The target is a bacterial carrier domain-containing protein.

Target sequence: MKHEQLVREFFARNAASSLPEGQDGLDVYYLDAGLIDSFGIVTMISDFESALGITFTAEDMQSYEFQTVGGLIGILDRLAASSAA

Starting nanobody, numbered sequentially along the chain: EVQLVESGGGVVQPGGSLRLSCAASGSISGANLTAWYRQAPGKQRELVALIISGIPFWSADSVKGRFTISRVNAKDTVYLQMNSLRPEDTALYYCYMAMRERGPFFAYWGQGTLVTVSS

Predicted starting complex, target first:
């Protein structure tokens, strides 16, 4: 999935440490793991919105999915599919 | 122009409580992300708690169960309720707010309010 690569590349550029490969990396709670802070979240939202032509809603940002690496991929997949339609 | 003003800091004994406020001095609308940070002398700044669009999103393990972040929409004020304070909570506390109305986020910082927990 190209959105997984997009998300992993974001964390590779911006995070304090690397993500595990595979599912273990997808299950990471990136704030709890200290990968990024509130600045990182703002950058992340801006980067993904620009790259995909999408807009996160308040509901998306409040969701459980928004807290994990894998959940982010799922949100992006959903938003990109809706925008393309 | 938006300015953030923190208040509520002070000196308190261990086990005590303080309530910090972060008030915006301008008109605020749209989605926002508000964080409390703290920085003790000689230490790196650390994120303490985060609220996204009025819903508490995250807090650091070191303060979980003791600090509660909240927002009163009618006043555009974010609070940090700090209970069971410990000497290691001594720091300059300041708020960060990222807001957007129709475009990219704009970020603002307060100047800070000092919390001292002395034993």
């Amino acid at each position: 999935m190209k959105h997984e690569q997009l998300v992993r590349e974001f964390f590779a550029r911006n995070a304090a440490s690397s993500l595990p490969e595979g599912q273990d990396g997808l299950d990471v709670y990136y704030l709890d793991a200290g990968l990024i802070d509130s600045f990182g979240i703002v950058t992340m939202i801006s980067d993904f919105e620009s790259a995909l032509g999408i807009t996160f809603t308040a509901e998306d940002m409040q969701s459980y999915e928004f807290q994990t690496v894998g959940g982010l991929i799922g949100i992006l997949d959903r938003l990109a599919a809706s925008s393309a339609a | 122009e938006v300015q953030l003003v923190e208040s509520g800091g002070g000196v308190v004994q261990p086990g005590g409580s303080l309530r910090l406020s972060c008030a915006a001095s301008g008109s605020i609308s749209g989605a926002n992300l508000t964080a409390w940070y703290r920085q003790a002398p000689g230490k790196q700044r650390e994120l303490v708690a985060l609220i996204i669009s009025g819903i508490p999103f995250w807090s650091a393990d070191s303060v979980k169960g003791r600090f509660t972040i909240s927002r009163v929409n009618a006043k555009d004020t974010v609070y940090l309720q700090m209970n069971s304070l410990r000497p290691e909570d001594t720091a300059l506390y300041y708020c960060y707010m990222a807001m957007r109305e129709r475009g990219p986020f704009f970020a603002y910082w307060g100047q800070g309010t000092l919390v001292t927990v002395s034993s």

All structures and outcomes described here are computational predictions, and none has been confirmed by experiment.

## Design 1: I52W+I55V+Y96L

I52W+I55V+Y96L underperforms the starting nanobody by a wide margin in silico. Originally, CDR2 residues I52 and I55 rest against target M61 and Q62, respectively, while Y96 in CDR3 meets target S38 and F39. The variant cannot be placed reliably on the target, and the loss cannot be assigned to any one mutation.

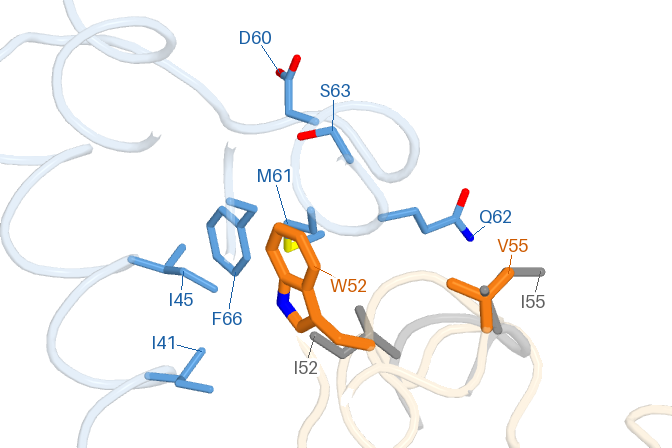
I52W and I55V overlaid on the earlier pose near target M61, Q62 and F66, with old side chains gray, new ones orange and target residues blue. These views use one predicted model apiece and draw its polar contacts as dashes; only those that persist from model to model count as bonds in the text.

## Design 2: L33V+W58R+R100F

L33V+W58R+R100F is expected to be a much weaker binder than the start. Before mutation, L33 in CDR1 touches target I41, and W58 in CDR2 lies against target L31 and hydrogen-bonds to target D32. R100 in CDR3 forms a salt bridge with target E49 and a hydrogen bond to the target F56 backbone. Phenylalanine can supply neither side-chain interaction, which may contribute, although the variant's pose is uncertain.

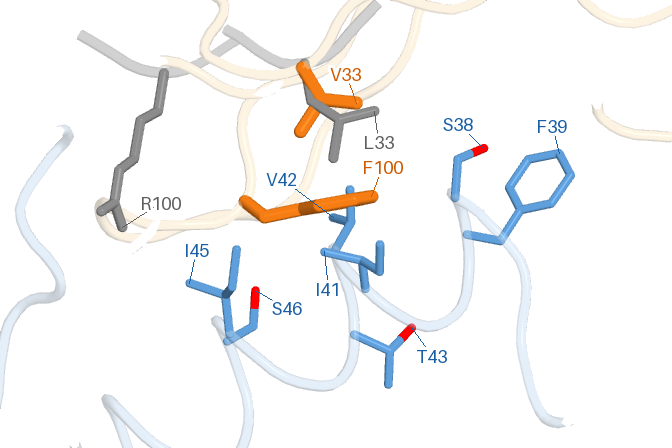
R100F and L33V superimposed on the earlier pose, with target I41, V42 and I45.

## Design 3: L33P+R100Y+F105W

With L33P+R100Y+F105W, the nanobody underperforms the start in silico. The mutations remove the charge facing target E49, put proline beside target I41 and enlarge the CDR3 ring that covers target V42 and I45. Any of these could disturb the fit, but no dependable pose emerges to distinguish them.

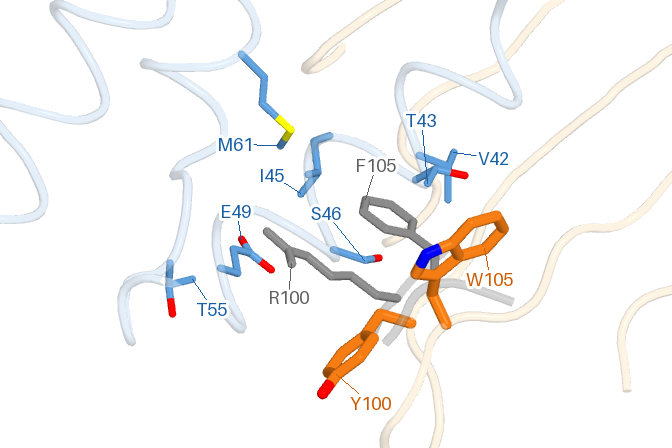
F105W and R100Y laid onto the earlier pose near target V42, I45 and E49.

## Design 4: S53G+I55R+A107E

S53G+I55R+A107E outperforms the start in silico and becomes the running best. In CDR2, the backbone hydrogen bond from S53 to target Q62 gives way to a glancing contact from glycine, while R55 keeps the packing against Q62 and adds a hydrogen bond to its backbone. In CDR3, E107 reaches target F39, where alanine had no stable contact. The longer side chains may extend the interface, but their contributions are not separated, and all three mutations carry forward.

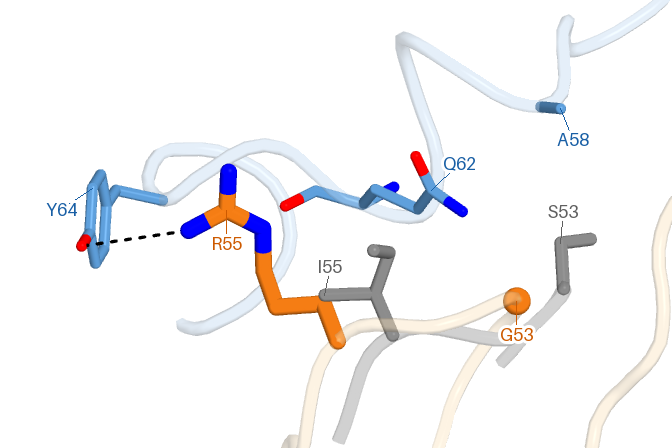
I55R and S53G with target A58, Q62 and Y64.

## Design 5: A98L

A much weaker binder than the running best is expected from A98L. The small CDR3 alanine only grazes target V42, and with leucine the complex has no reliable arrangement. The likely reading is that this position has too little room for a larger side chain.

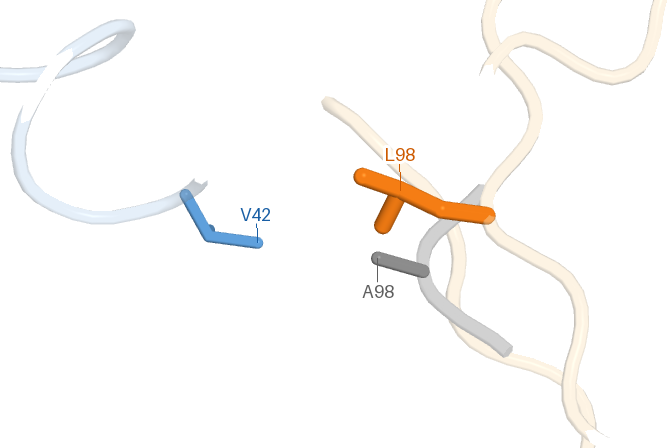
A98L beside target V42.

## Design 6: F57S

F57S underperforms the running best in silico. The CDR2 phenylalanine sits against target L31, F66 and Q67, whereas serine makes no lasting contact. Binder L50 now meets target L31, but this apparently does not make up for removing a large nonpolar group from a mostly hydrophobic patch.

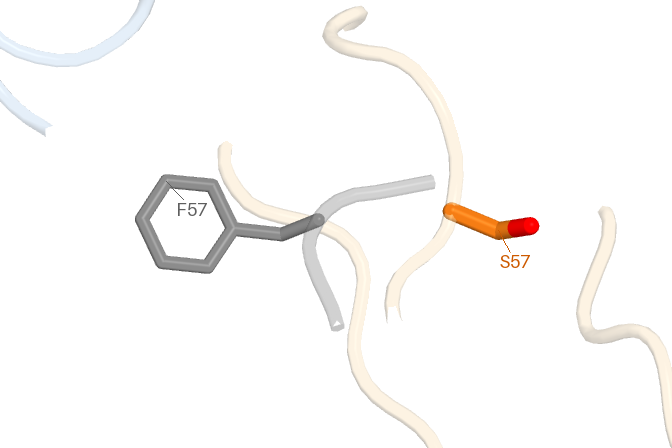
F57S with the old binder laid onto the new pose and no target residue close enough to draw.

## Design 7: L50E

L50E is expected to bind more weakly than the running best. L50 in CDR2 lightly brushes target L31, S38 and I41, and the glutamate replacing it hydrogen-bonds to S38. However, framework Y37 loses its hydrogen bonds to target D37 and S38, and framework L47 loses contact with D37. A negative charge near that aspartate and the nonpolar side chains plausibly costs more than the new bond returns.

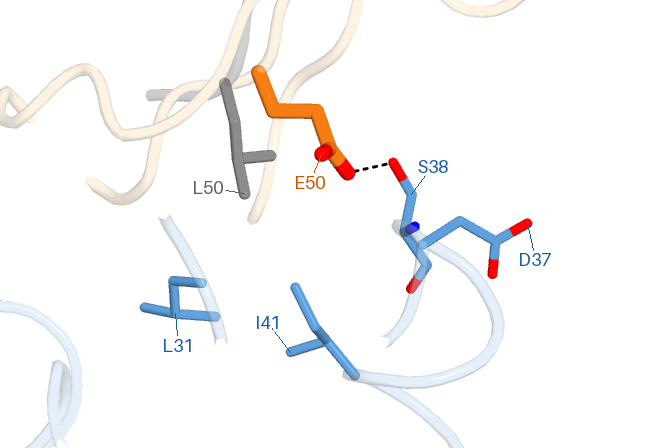
L50E among target L31, D37, S38 and I41.

## Design 8: G53L

G53L performs on a par with the running best in silico and is not retained. Where glycine only skims target Q62, leucine lies against target A58, M61 and Q62, and binder L33 gains contact with target S38. The position evidently has room for bulk, but the added contacts bring no predicted benefit.

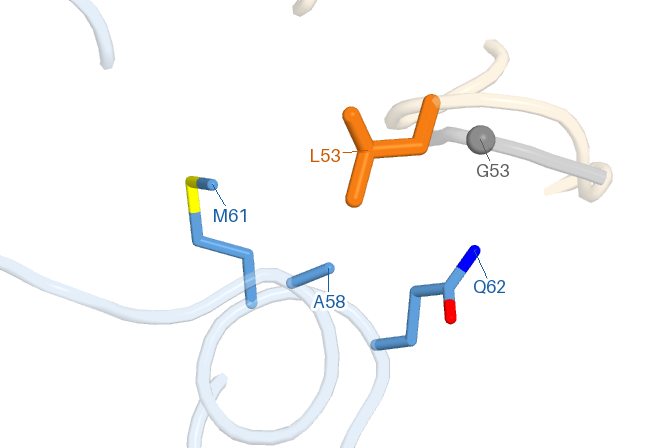
G53L with target A58, M61 and Q62.

## Design 9: F57M

Expected binding is essentially unchanged by F57M, so F57 stays. Methionine keeps the contact with target Q67 and trades target L31 and F66 for Q62. Binder W58 gains a hydrogen bond to the target L31 backbone, while binder E107 leaves target F39. Set beside the serine result, this suggests that the position needs nonpolar bulk but not necessarily a ring.

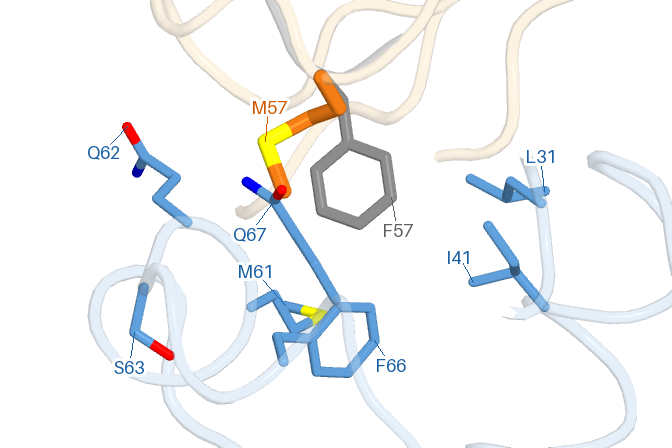
F57M near target L31, Q62, F66 and Q67.

## Design 10: I52P

In silico, I52P underperforms the running best. Isoleucine contacts target M61 and F66, and proline keeps only F66. Nearby, binder R55 loses its packing against target Q62, and binder F57 separates from target L31 and F66. New contacts from binder L33 to target S38 and binder P56 to target Y64 do not compensate. Proline's constrained backbone may be reshaping CDR2.

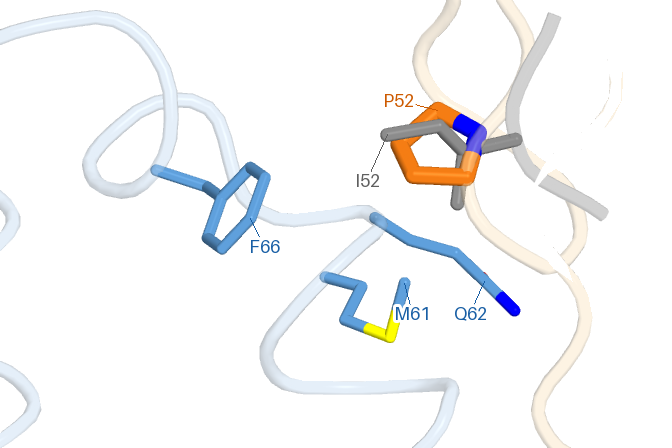
I52P with target M61, Q62 and F66.

## Design 11: R55V

R55V roughly matches the running best in silico, and R55 is kept. Valine still rests against target Q62 but lacks arginine's hydrogen bond to its backbone. That bond therefore seems dispensable and is unlikely to explain the gain in design 4 by itself.

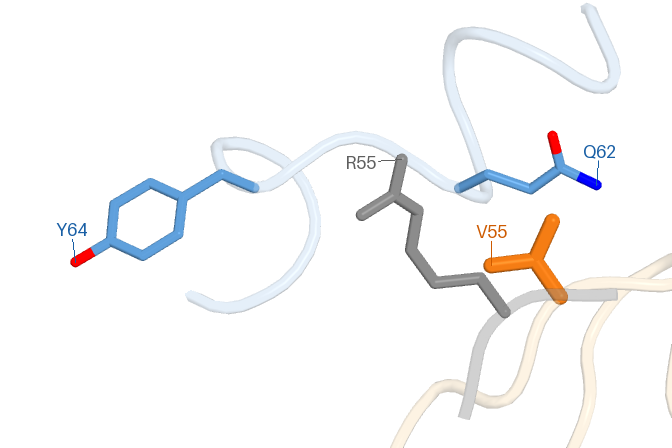
R55V beside target Q62 and Y64.

## Design 12: N32T+I52M+F57K

N32T+I52M+F57K is expected to be a weaker binder than the running best. CDR1 position 32 has no steady target contact before or after, and M52 adds target I41 to the existing M61 and F66 contacts. K57 leaves target L31, F66 and Q67 to hydrogen-bond with the target backbone at M61, Q62 and S63. Binder L50, R55 and W58 also gain contacts. Lost nonpolar coverage at position 57 may outweigh these additions, though lysine is not tested alone.

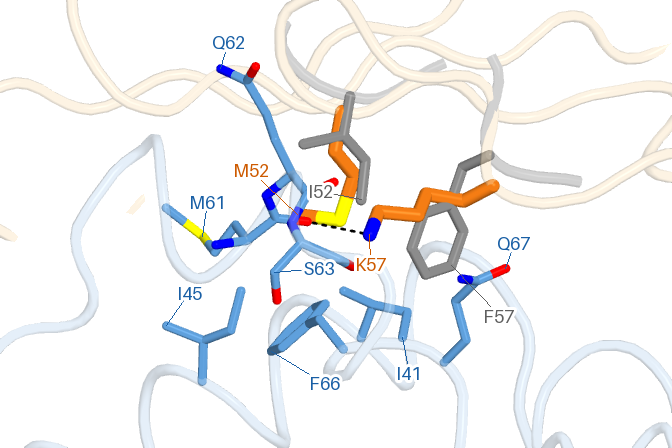
F57K and I52M with target I41, M61, Q62, S63 and F66.

## Design 13: W58V

W58V heavily underperforms the running best in silico. Tryptophan both covers target L31 and hydrogen-bonds to target D32. Valine touches both residues, but it is much smaller and its side chain has no hydrogen-bond donor. The indole's pairing of a broad surface with a polar NH appears well suited to this adjacent leucine and aspartate.

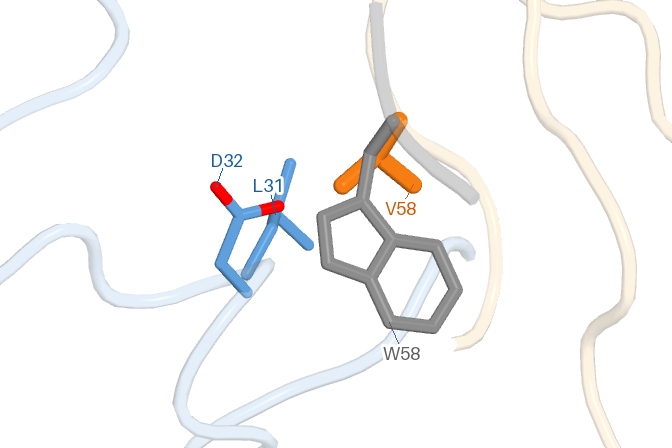
W58V with target L31 and D32.

## Design 14: A98V

A98V is expected to bind far more weakly than the running best. As with leucine, replacing the alanine that grazes target V42 leaves the binder without a trustworthy placement. Even a modest branched side chain seems too large here, so a light contact need not indicate spare room.

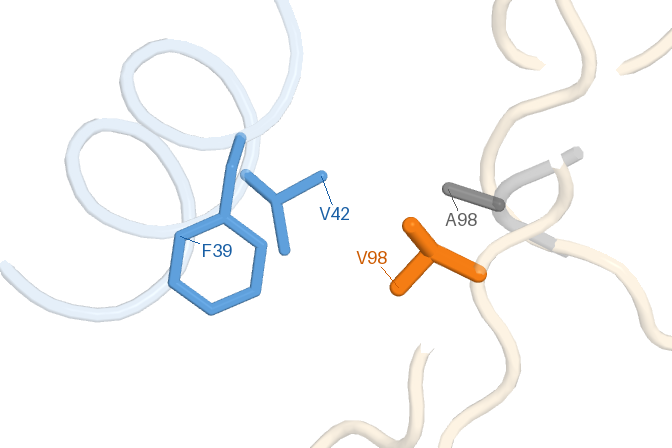
A98V near target F39 and V42.

## Design 15: Y96W

Y96W outperforms the running best by a wide margin in silico and is carried forward. Tryptophan preserves the tyrosine's contacts with target S38 and F39 and also reaches target V42. Its larger ring system probably covers this hydrophobic helix face more completely. The gain comes despite the loss of the hydrogen bond between binder Y37 and target D37.

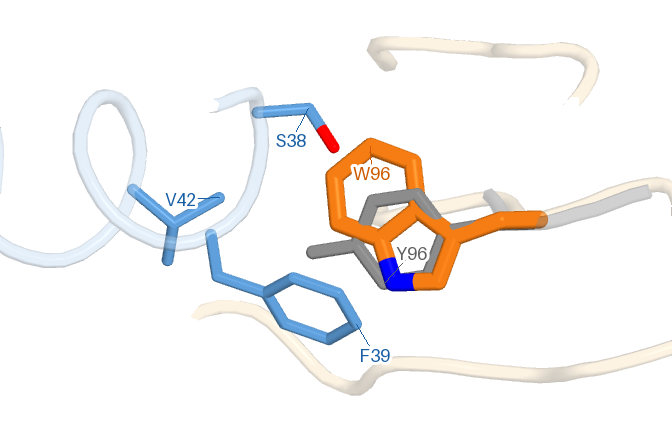
Y96W with target S38, F39 and V42.

## Design 16: R55E+W96F+E107R

The combination R55E+W96F+E107R underperforms the new running best in silico. E55 loses hold of target Q62, and F96 keeps target S38 and F39 but falls short of V42. R107 stays on target F39, adds V42 and hydrogen-bonds to target T43. Binder Y37 and I52 gain hydrogen bonds, while Y37 loses its packing against target F39. The smaller ring at position 96 is a plausible cause, although the two charge reversals may also matter.

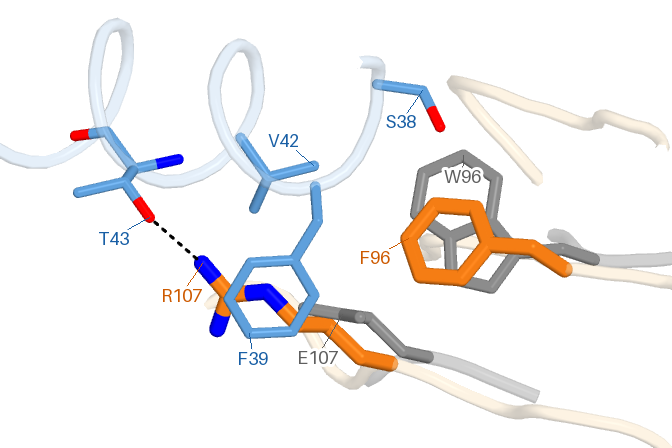
W96F and E107R with target S38, F39, V42 and T43.

## Design 17: N32T

N32T is expected to be a stronger binder and becomes the running best. Neither asparagine nor threonine makes a persistent target contact, but the neighboring CDR1 residues gain some. The G30 backbone hydrogen-bonds to target Q62, and A31 and L33 settle against target M61. Threonine may therefore act indirectly through loop conformation. The same mutation appears in design 12, where its companions or the different background may have hidden a benefit.

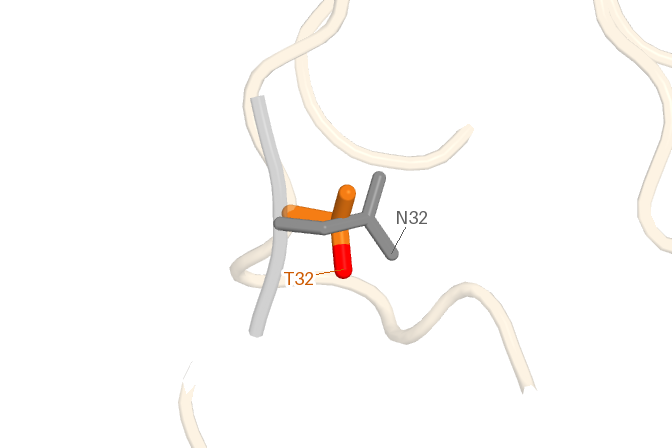
N32T, with no target residue near enough to be shown.

## Design 18: L33F+F57K+F105L

Weaker binding than the running best is expected for L33F+F57K+F105L. F33 adds target I45 to the I41 and M61 contacts, and L105 retains target V42 and I45. K57 only brushes target Q62 and Q67, giving up L31 and F66. Binder G30 and A31 lose their new contacts, although binder T32 reaches target M61 and binder Y37 trades packing for hydrogen bonds. Both the lysine and the CDR1 rearrangement could contribute.

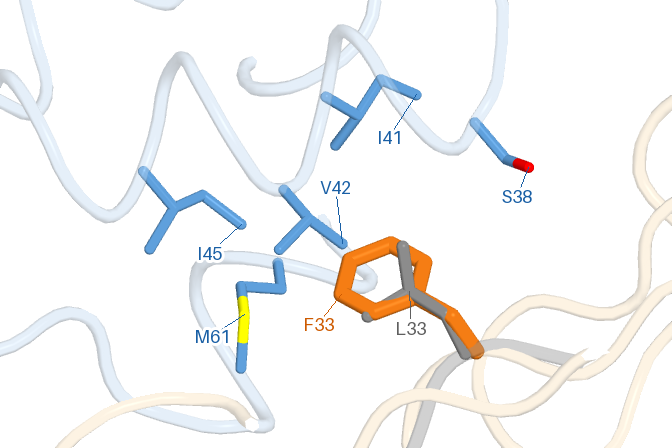
L33F near target I41, I45 and M61.

## Design 19: S29F+I52M+F57K

S29F+I52M+F57K greatly underperforms the running best in silico. CDR1 position 29 forms no stable target contact with either side chain. As in design 12, M52 adds target I41, and K57 exchanges the hydrophobic patch for hydrogen bonds to the target backbone at M61, Q62 and S63. Binder G30 and A31 also detach from target Q62 and M61. These losses may add up, but no single mutation is isolated.

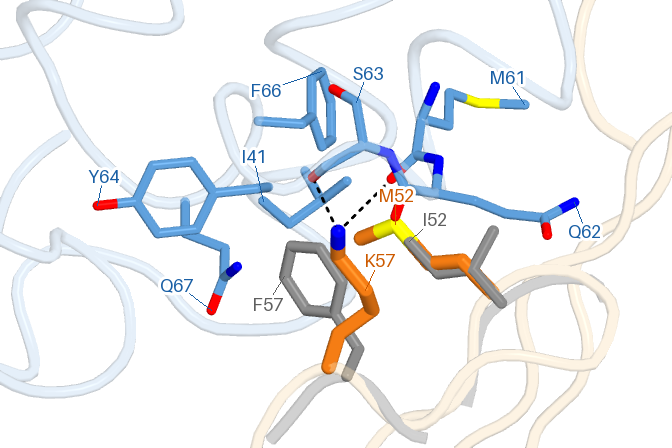
F57K and I52M among target I41, M61, Q62, S63 and F66.

## Overall best and predicted preferences

The overall best is design 17, which carries N32T+S53G+I55R+Y96W+A107E. It has a confidently predicted interface and is expected to be a much stronger binder than the start.

Final sequence: EVQLVESGGGVVQPGGSLRLSCAASGSISGATLTAWYRQAPGKQRELVALIIGGRPFWSADSVKGRFTISRVNAKDTVYLQMNSLRPEDTALYYCWMAMRERGPFFEYWGQGTLVTVSS

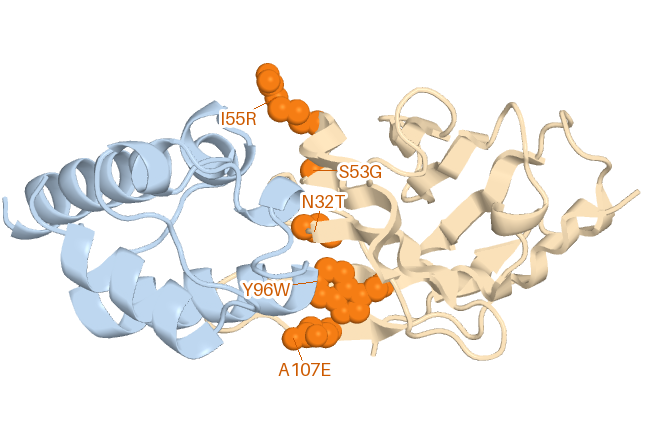
The final complex, with the target pale blue, the binder pale orange and side chains that differ from the start as orange spheres.

The predictions favor broad nonpolar coverage of the target helix bearing F39, I41, V42 and I45. Tryptophan at binder position 96 gives the clearest gain, alongside contacts from binder L33, Y37, F105, E107 and W109, while position 98 is best left as alanine. In CDR2, they favor tryptophan at 58 against target L31 and D32, phenylalanine or methionine at 57, and isoleucine at 52 against target M61 and F66. Threonine at binder position 32 appears to help CDR1 meet target M61 and Q62, whereas positions 53 and 55 tolerate the single substitutions tried. Binder R100 and K64 form salt bridges with target E49 and D32, respectively, although neither is tested alone.

On the binder, the predictions disfavor larger side chains at 98, valine at 58, proline at 52, glutamate at 50 and serine at 57, and every design with lysine at 57 also underperforms. Overall, they favor preserving hydrophobic fit over exchanging it for extra hydrogen bonds.